# Tuning a minibinder against a carboxymuconolactone decarboxylase family protein

The starting design is a helical minibinder of 81 residues, resting against a carboxymuconolactone decarboxylase family protein from Euryarchaeota.

Starting design: SKKRAIKDAARDALEAAEKTDDPEELVAIIDNARDRLRREAGMSDNEFYQLLSRAAQEDPDDDDNLQNQFIGIFRRIIAEA

Target: MAKVKEEYPDLYKAIVGLNEAAYTGKVIDYRTQKLIALGINAAASDDRATKKQMMSAMKEFGITKDEIVDVLRVVLLTSGMPPFTKSMKILYELVGK

The two are predicted to dock like this:
């Protein structure tokens, strides 16, 4: 994204504006919207996006390891073992065991 | 002032983040800063998370070190306040 900001600033501004329009925090609070985003990325089995969402959740929202595991419980139920296992591995790499 | 309260809370959070690499302690720093700014500046939770999220937008994409990412957010808030 830093290279997109540098080379295509109008596109970058549009992406930031979309992010702000999606993460309103007015009806469902912003912290909860972040937990939803984490679940969506984990369920899609996108390891890089899931890792970035976990880091963002912790550093920007103070979301705890246990709260992330609560999201991943729902991922396990609705999307199965493979996305759950991959996401748990990422979480343990970030926070230790 | 509100700007002063934000700067002071970010400085204290930065000092705390520099002393620990424990993810539970790092995450607790966020909760403490939020509660402090609610008390001292009347900042809503959403306003607080917007502050942090905007500071995080300049984070390097490939930095996996959680402590460094926490430190980076608070440094940017201090510099901008």

Nothing here is measured in a lab: both the structures and the effects of edits are computed predictions.

The binder's second helix lies against the target's Met58, Gly62, Thr64 and Val95. Its third helix meets target Tyr30 and Glu60, the following loop pairs aspartates with target lysines, and the fourth helix covers target Met55, Met58 and Lys59. Each trial is compared with the baseline, the best design so far.

Trial 1. What does threonine in place of the binder's Gln69 do? Prediction: Binding is expected to be far weaker, so the baseline stands. From the fourth helix, glutamine lies against target Met55 and Lys59 and hydrogen bonds to the lysine. Threonine may be too short to do this, though the variant has no reliable pose to inspect.

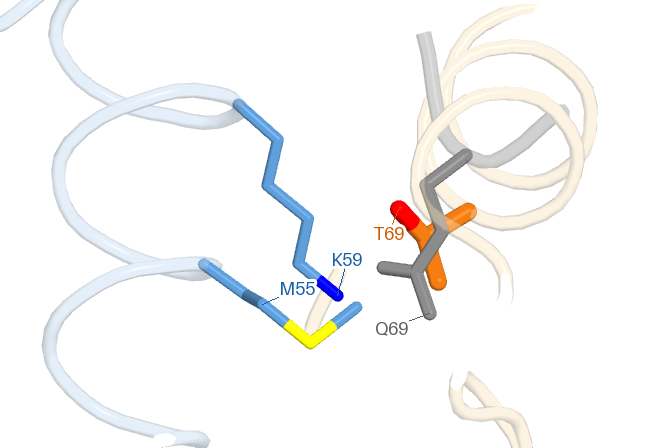
Threonine (orange) in place of binder Gln69 (gray), with target Met55 and Lys59 (blue). Dashes in these pictures mark polar contacts in a single prediction; some don't hold up in repeat predictions, and the text doesn't count them.

Trial 2. How does arginine in place of Gln50, on the binder's third helix, fare? Prediction: It is predicted to strengthen binding and joins the baseline. Arginine keeps glutamine's contact with target Tyr30 and adds hydrogen bonds to the backbone of Tyr23 and Thr24, probably thanks to its longer reach. Elsewhere, binder Arg54 gains a salt bridge to target Glu20, and binder Ile30 meets target Lys59.

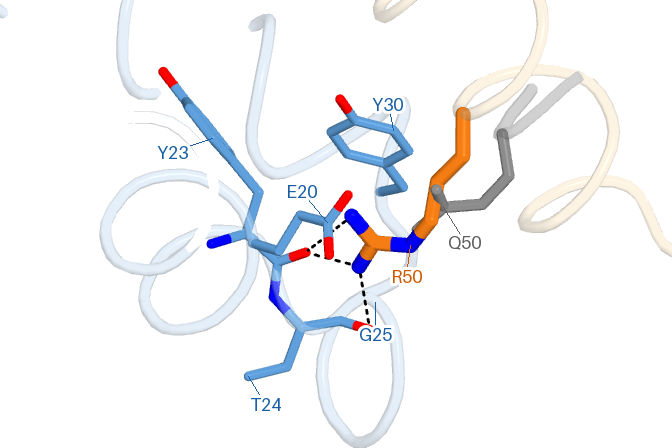
Arginine in place of binder Gln50, with target Glu20, Tyr23, Thr24 and Tyr30.

Trial 3. What about glutamine in place of Ile73, on the binder's fourth helix? Prediction: The edit is expected to destabilize the complex greatly and is dropped. Isoleucine rests against target Lys59, whose long hydrocarbon stem can suit a nonpolar neighbor. A polar amide may serve poorly there, but the variant's placement is uncertain.

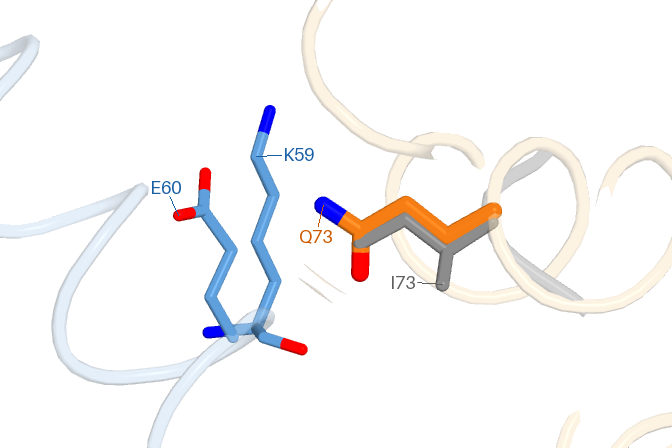
Glutamine in place of binder Ile73, overlaid on the earlier pose with target Lys59 and Glu60.

Trial 4. What happens with proline in place of the binder's Arg54? Prediction: This is expected to be a far weaker binder, so arginine stays. No dependable pose emerges. Proline cannot replace the salt bridge to target Glu20 and, lacking a backbone amide hydrogen, may also disrupt the third helix.

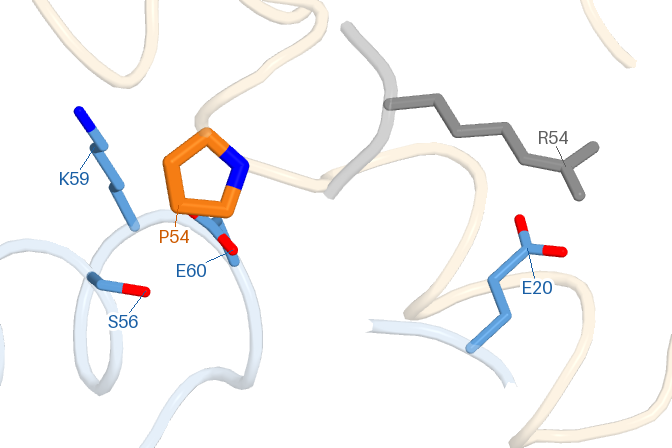
Proline in place of binder Arg54, overlaid on the earlier pose with target Glu20, Lys59 and Glu60.

Trial 5. How does alanine in place of the binder's Ile73 compare? Prediction: It is predicted to weaken binding sharply, and isoleucine remains. The variant cannot be positioned with confidence, but a lone methyl group probably falls short of covering target Lys59 as isoleucine does.

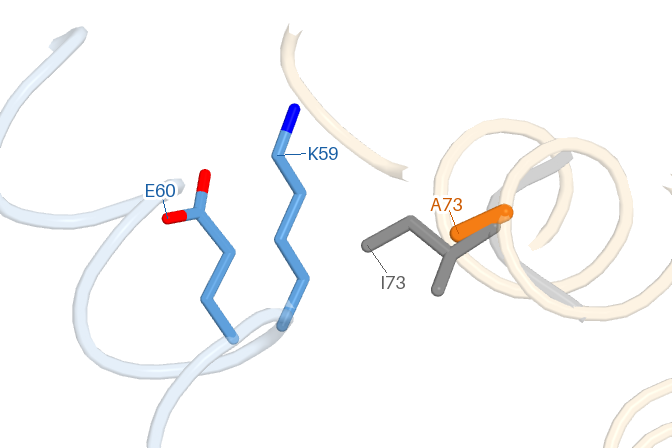
Alanine in place of binder Ile73, overlaid on the earlier pose with target Lys59 and Glu60.

Trial 6. What does valine in place of Ile30 do on the binder's second helix? Prediction: The edit is predicted to stabilize the complex and is carried forward. Isoleucine touches target Lys59 and Gly62, while valine, one carbon smaller, touches only Gly62. The contacts alone do not explain the gain.

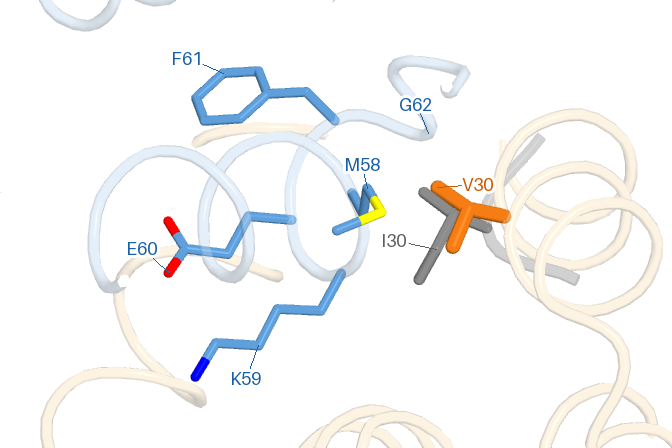
Valine in place of binder Ile30, with target Met58 through Gly62.

Trial 7. What follows from lysine in place of Ser53, on the binder's third helix? Prediction: A weaker binder is expected, so serine stays. Its small hydroxyl hydrogen bonds to target Tyr30 and Glu60, whereas lysine only grazes those residues, Asn19 and Tyr23. A short polar group seems to fit better than a long positive one, even beside a glutamate.

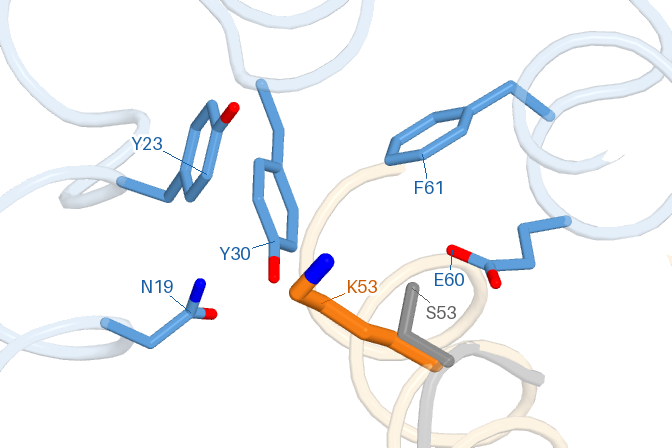
Lysine in place of binder Ser53, with target Asn19, Tyr23, Tyr30 and Glu60.

Trial 8. How about arginine in place of the binder's Gln69? Prediction: It is predicted to destabilize the complex severely and is set aside. The variant has no trustworthy pose. Glutamine hydrogen bonds to target Lys59, and putting a positive side chain next to that lysine plausibly brings repulsion or crowding.

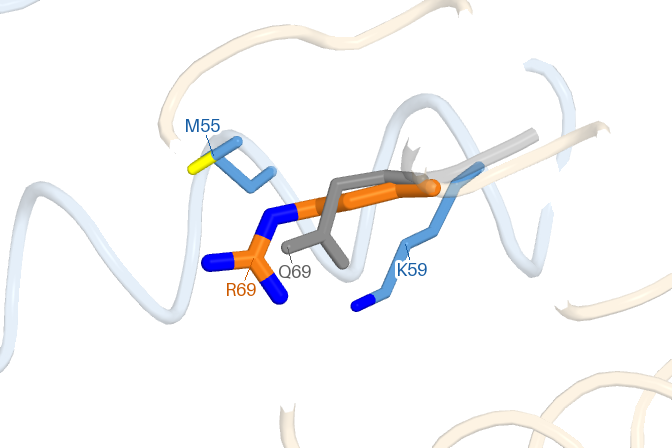
Arginine in place of binder Gln69, overlaid on the earlier pose with target Met55 and Lys59.

Trial 9. What is the effect of histidine in place of the binder's Ile73? Prediction: Far weaker binding is expected, leaving the baseline unchanged. A flat, polar ring may be a poor substitute for isoleucine's branched hydrocarbon against target Lys59, although the new contacts are too uncertain to read.

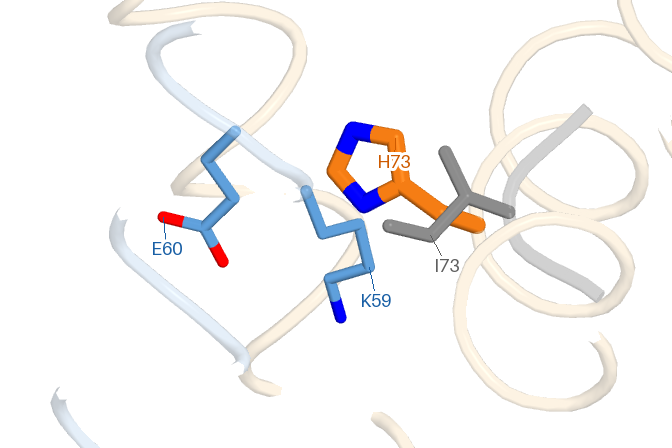
Histidine in place of binder Ile73, with target Lys59 and Glu60.

Trial 10. How does asparagine in place of Asp31, on the binder's second helix, fare? Prediction: This is expected to be a stronger binder, and it becomes the baseline. Aspartate only brushes target Phe61 and Gly62, while asparagine settles against Gly62 and hydrogen bonds to its backbone. The gain could come from that bond or simply from removing a negative charge.

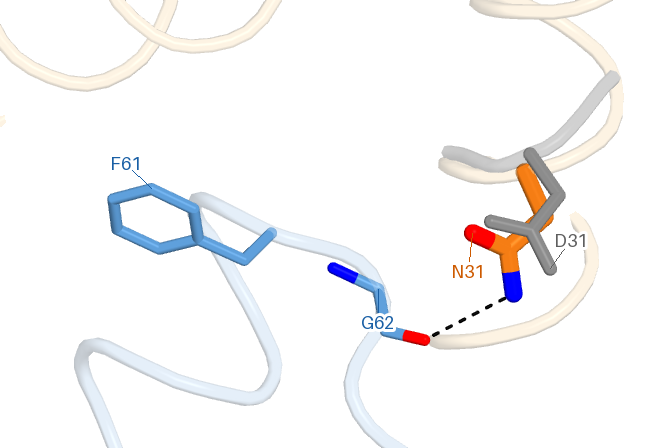
Asparagine in place of binder Asp31, with target Phe61 and Gly62.

Trial 11. What do methionine in place of Leu52 and isoleucine in place of Phe70 do together in the binder? Prediction: The pair is predicted to strengthen binding, and both are kept. On the third helix, methionine lies against target Glu60, as leucine does. On the fourth, isoleucine keeps phenylalanine's contact with target Lys59 but gives up Met58, while binder Leu66 gains contact with Lys59. Packing around that lysine may improve, but neither edit can be credited alone.

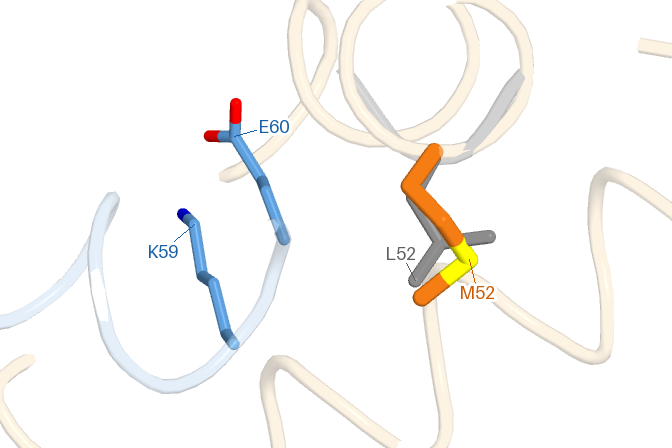
Methionine in place of binder Leu52, with target Lys59 and Glu60.

Trial 12. What about alanine in place of the binder's Val30? Prediction: The edit is predicted to weaken binding, so valine stays. Valine sits against target Gly62, while alanine scarcely reaches Met58, Lys59 or Gly62. Since valine also outranks isoleucine, this spot appears to favor an intermediate size.

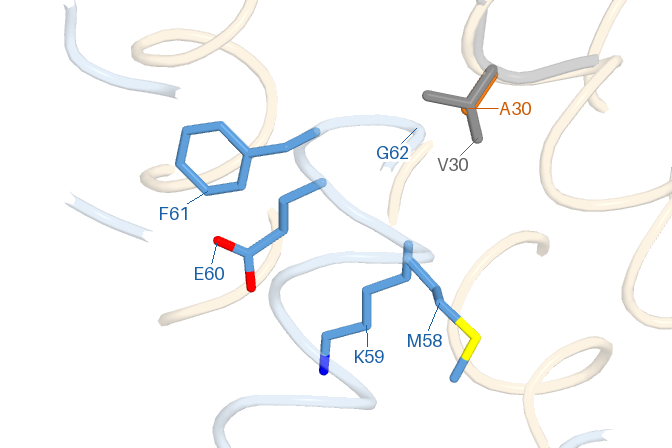
Alanine in place of binder Val30, with target Met58 through Gly62.

Trial 13. What happens with phenylalanine in place of the binder's Ile73? Prediction: A much less stable complex is expected, and the edit is dropped. The ring lies against target Glu60 instead of Lys59, and binder Leu66 loses its contact with that lysine too. Being nonpolar seems insufficient here without a suitable size and shape.

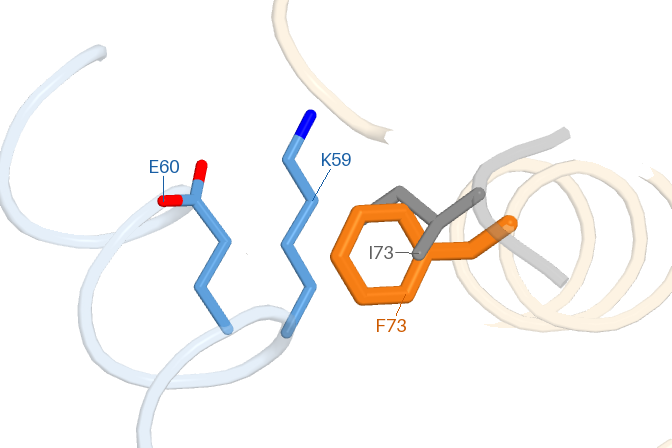
Phenylalanine in place of binder Ile73, with target Lys59 and Glu60.

Trial 14. How does tyrosine in place of Phe48, on the binder's third helix, compare? Prediction: Binding is expected to stay about the same, and the baseline keeps phenylalanine. Either ring only skims target Glu60, so the added hydroxyl probably has little to do at the interface.

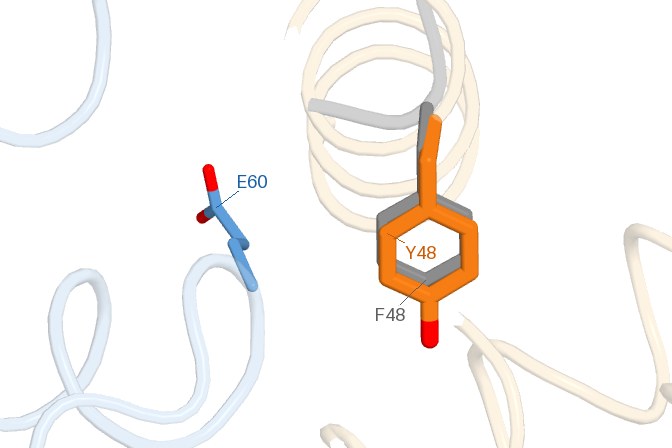
Tyrosine in place of binder Phe48, with target Glu60.

Trial 15. What does tryptophan in place of the binder's Gln69 do? Prediction: It is predicted to weaken binding greatly, so glutamine remains. Tryptophan still contacts target Met55 and Lys59 but loses the hydrogen bond to the lysine. Together with threonine and arginine, it suggests that this site needs a hydrogen bond acceptor at glutamine's reach.

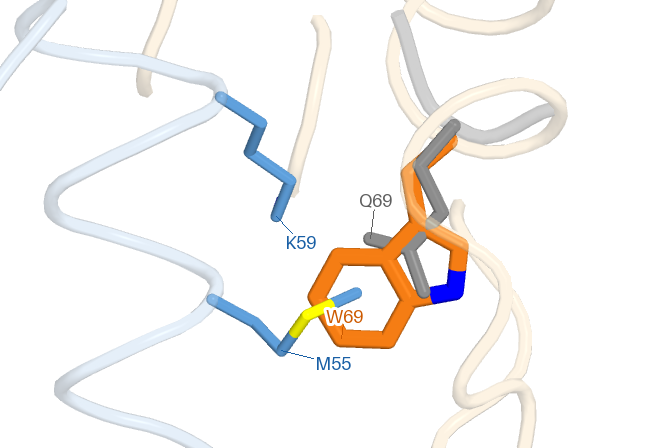
Tryptophan in place of binder Gln69, with target Met55 and Lys59.

Trial 16. What follows from serine in place of the binder's Asn31? Prediction: The complex is expected to be about equally stable, and asparagine stays. Serine loses the backbone hydrogen bond to target Gly62 and makes only glancing contact with it and Phe61. That bond thus seems dispensable, and asparagine's earlier gain may owe more to removing aspartate's charge.

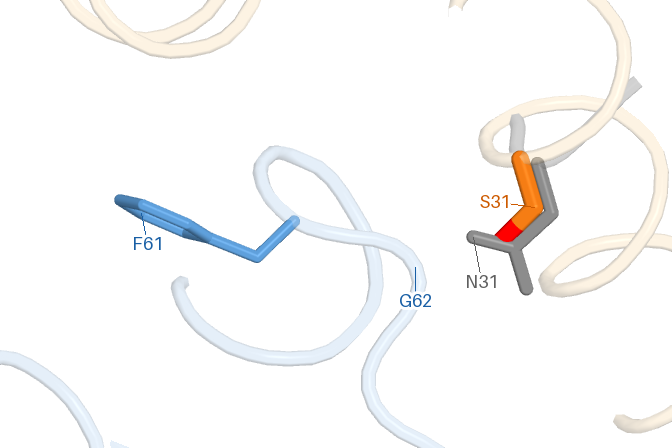
Serine in place of binder Asn31, with target Phe61 and Gly62.

Trial 17. How does phenylalanine in place of Leu66, on the binder's fourth helix, fare? Prediction: The edit is predicted to destabilize the complex and is not kept. Leucine spans target Met55, Met58 and Lys59. Phenylalanine misses Met55, and binder Gln69 loses contact with it as well, suggesting that the rigid ring fits this patch less well.

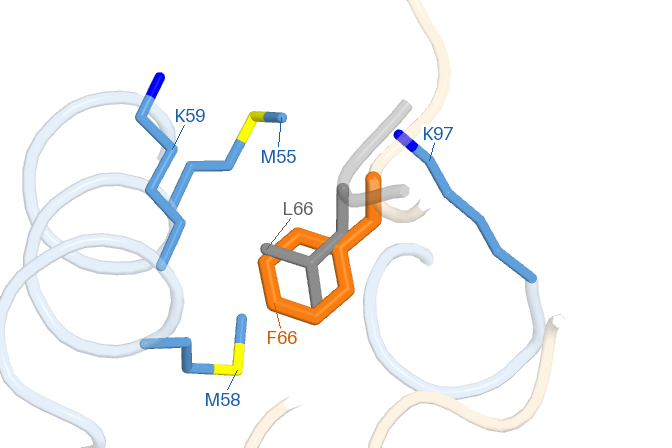
Phenylalanine in place of binder Leu66, with target Met55, Met58, Lys59 and Lys97.

The best design is the baseline set in trial 11, carrying Val30, Asn31, Arg50, Met52 and Ile70. It is expected to be a far stronger binder than the start, and its interface is modelled with confidence.

Final design: SKKRAIKDAARDALEAAEKTDDPEELVAIVNNARDRLRREAGMSDNEFYRLMSRAAQEDPDDDDNLQNQIIGIFRRIIAEA

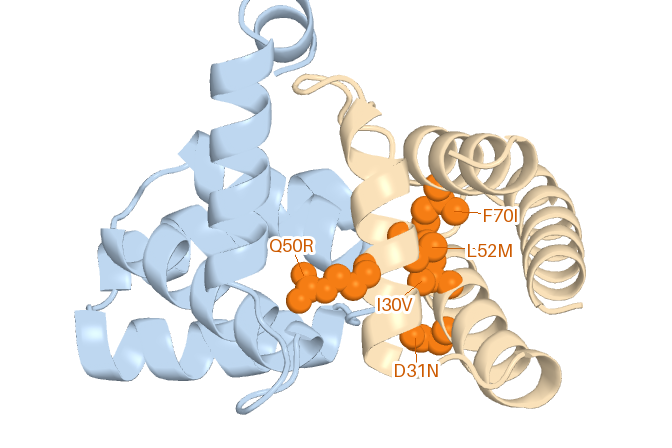
The final complex, with the target pale blue, the binder pale orange and side chains that differ from the start as orange spheres.

So what does this target want? Around its Met55, Met58 and Lys59, the predictions favor branched nonpolar side chains beside a well-placed amide: the binder's Leu66, Ile73 and Gln69. Every replacement tried at 69 or 73 carries a large predicted cost. Binder Met52 and Ile70 are supported only as a pair.

On the binder's third helix, the predictions favor polar contacts: Arg50 reaching the backbone of target Tyr23 and Thr24, a small Ser53 bridging target Tyr30 and Glu60, and Arg54 pairing with target Glu20. Beside target Gly62, they favor a medium-sized valine at binder position 30 and an uncharged asparagine or serine at 31.

In the binder, the predictions argue against aromatic rings at 66, 69 and 73, alanine at 30 or 73, polar groups at 73, long positive side chains at 53 or 69, and proline at 54.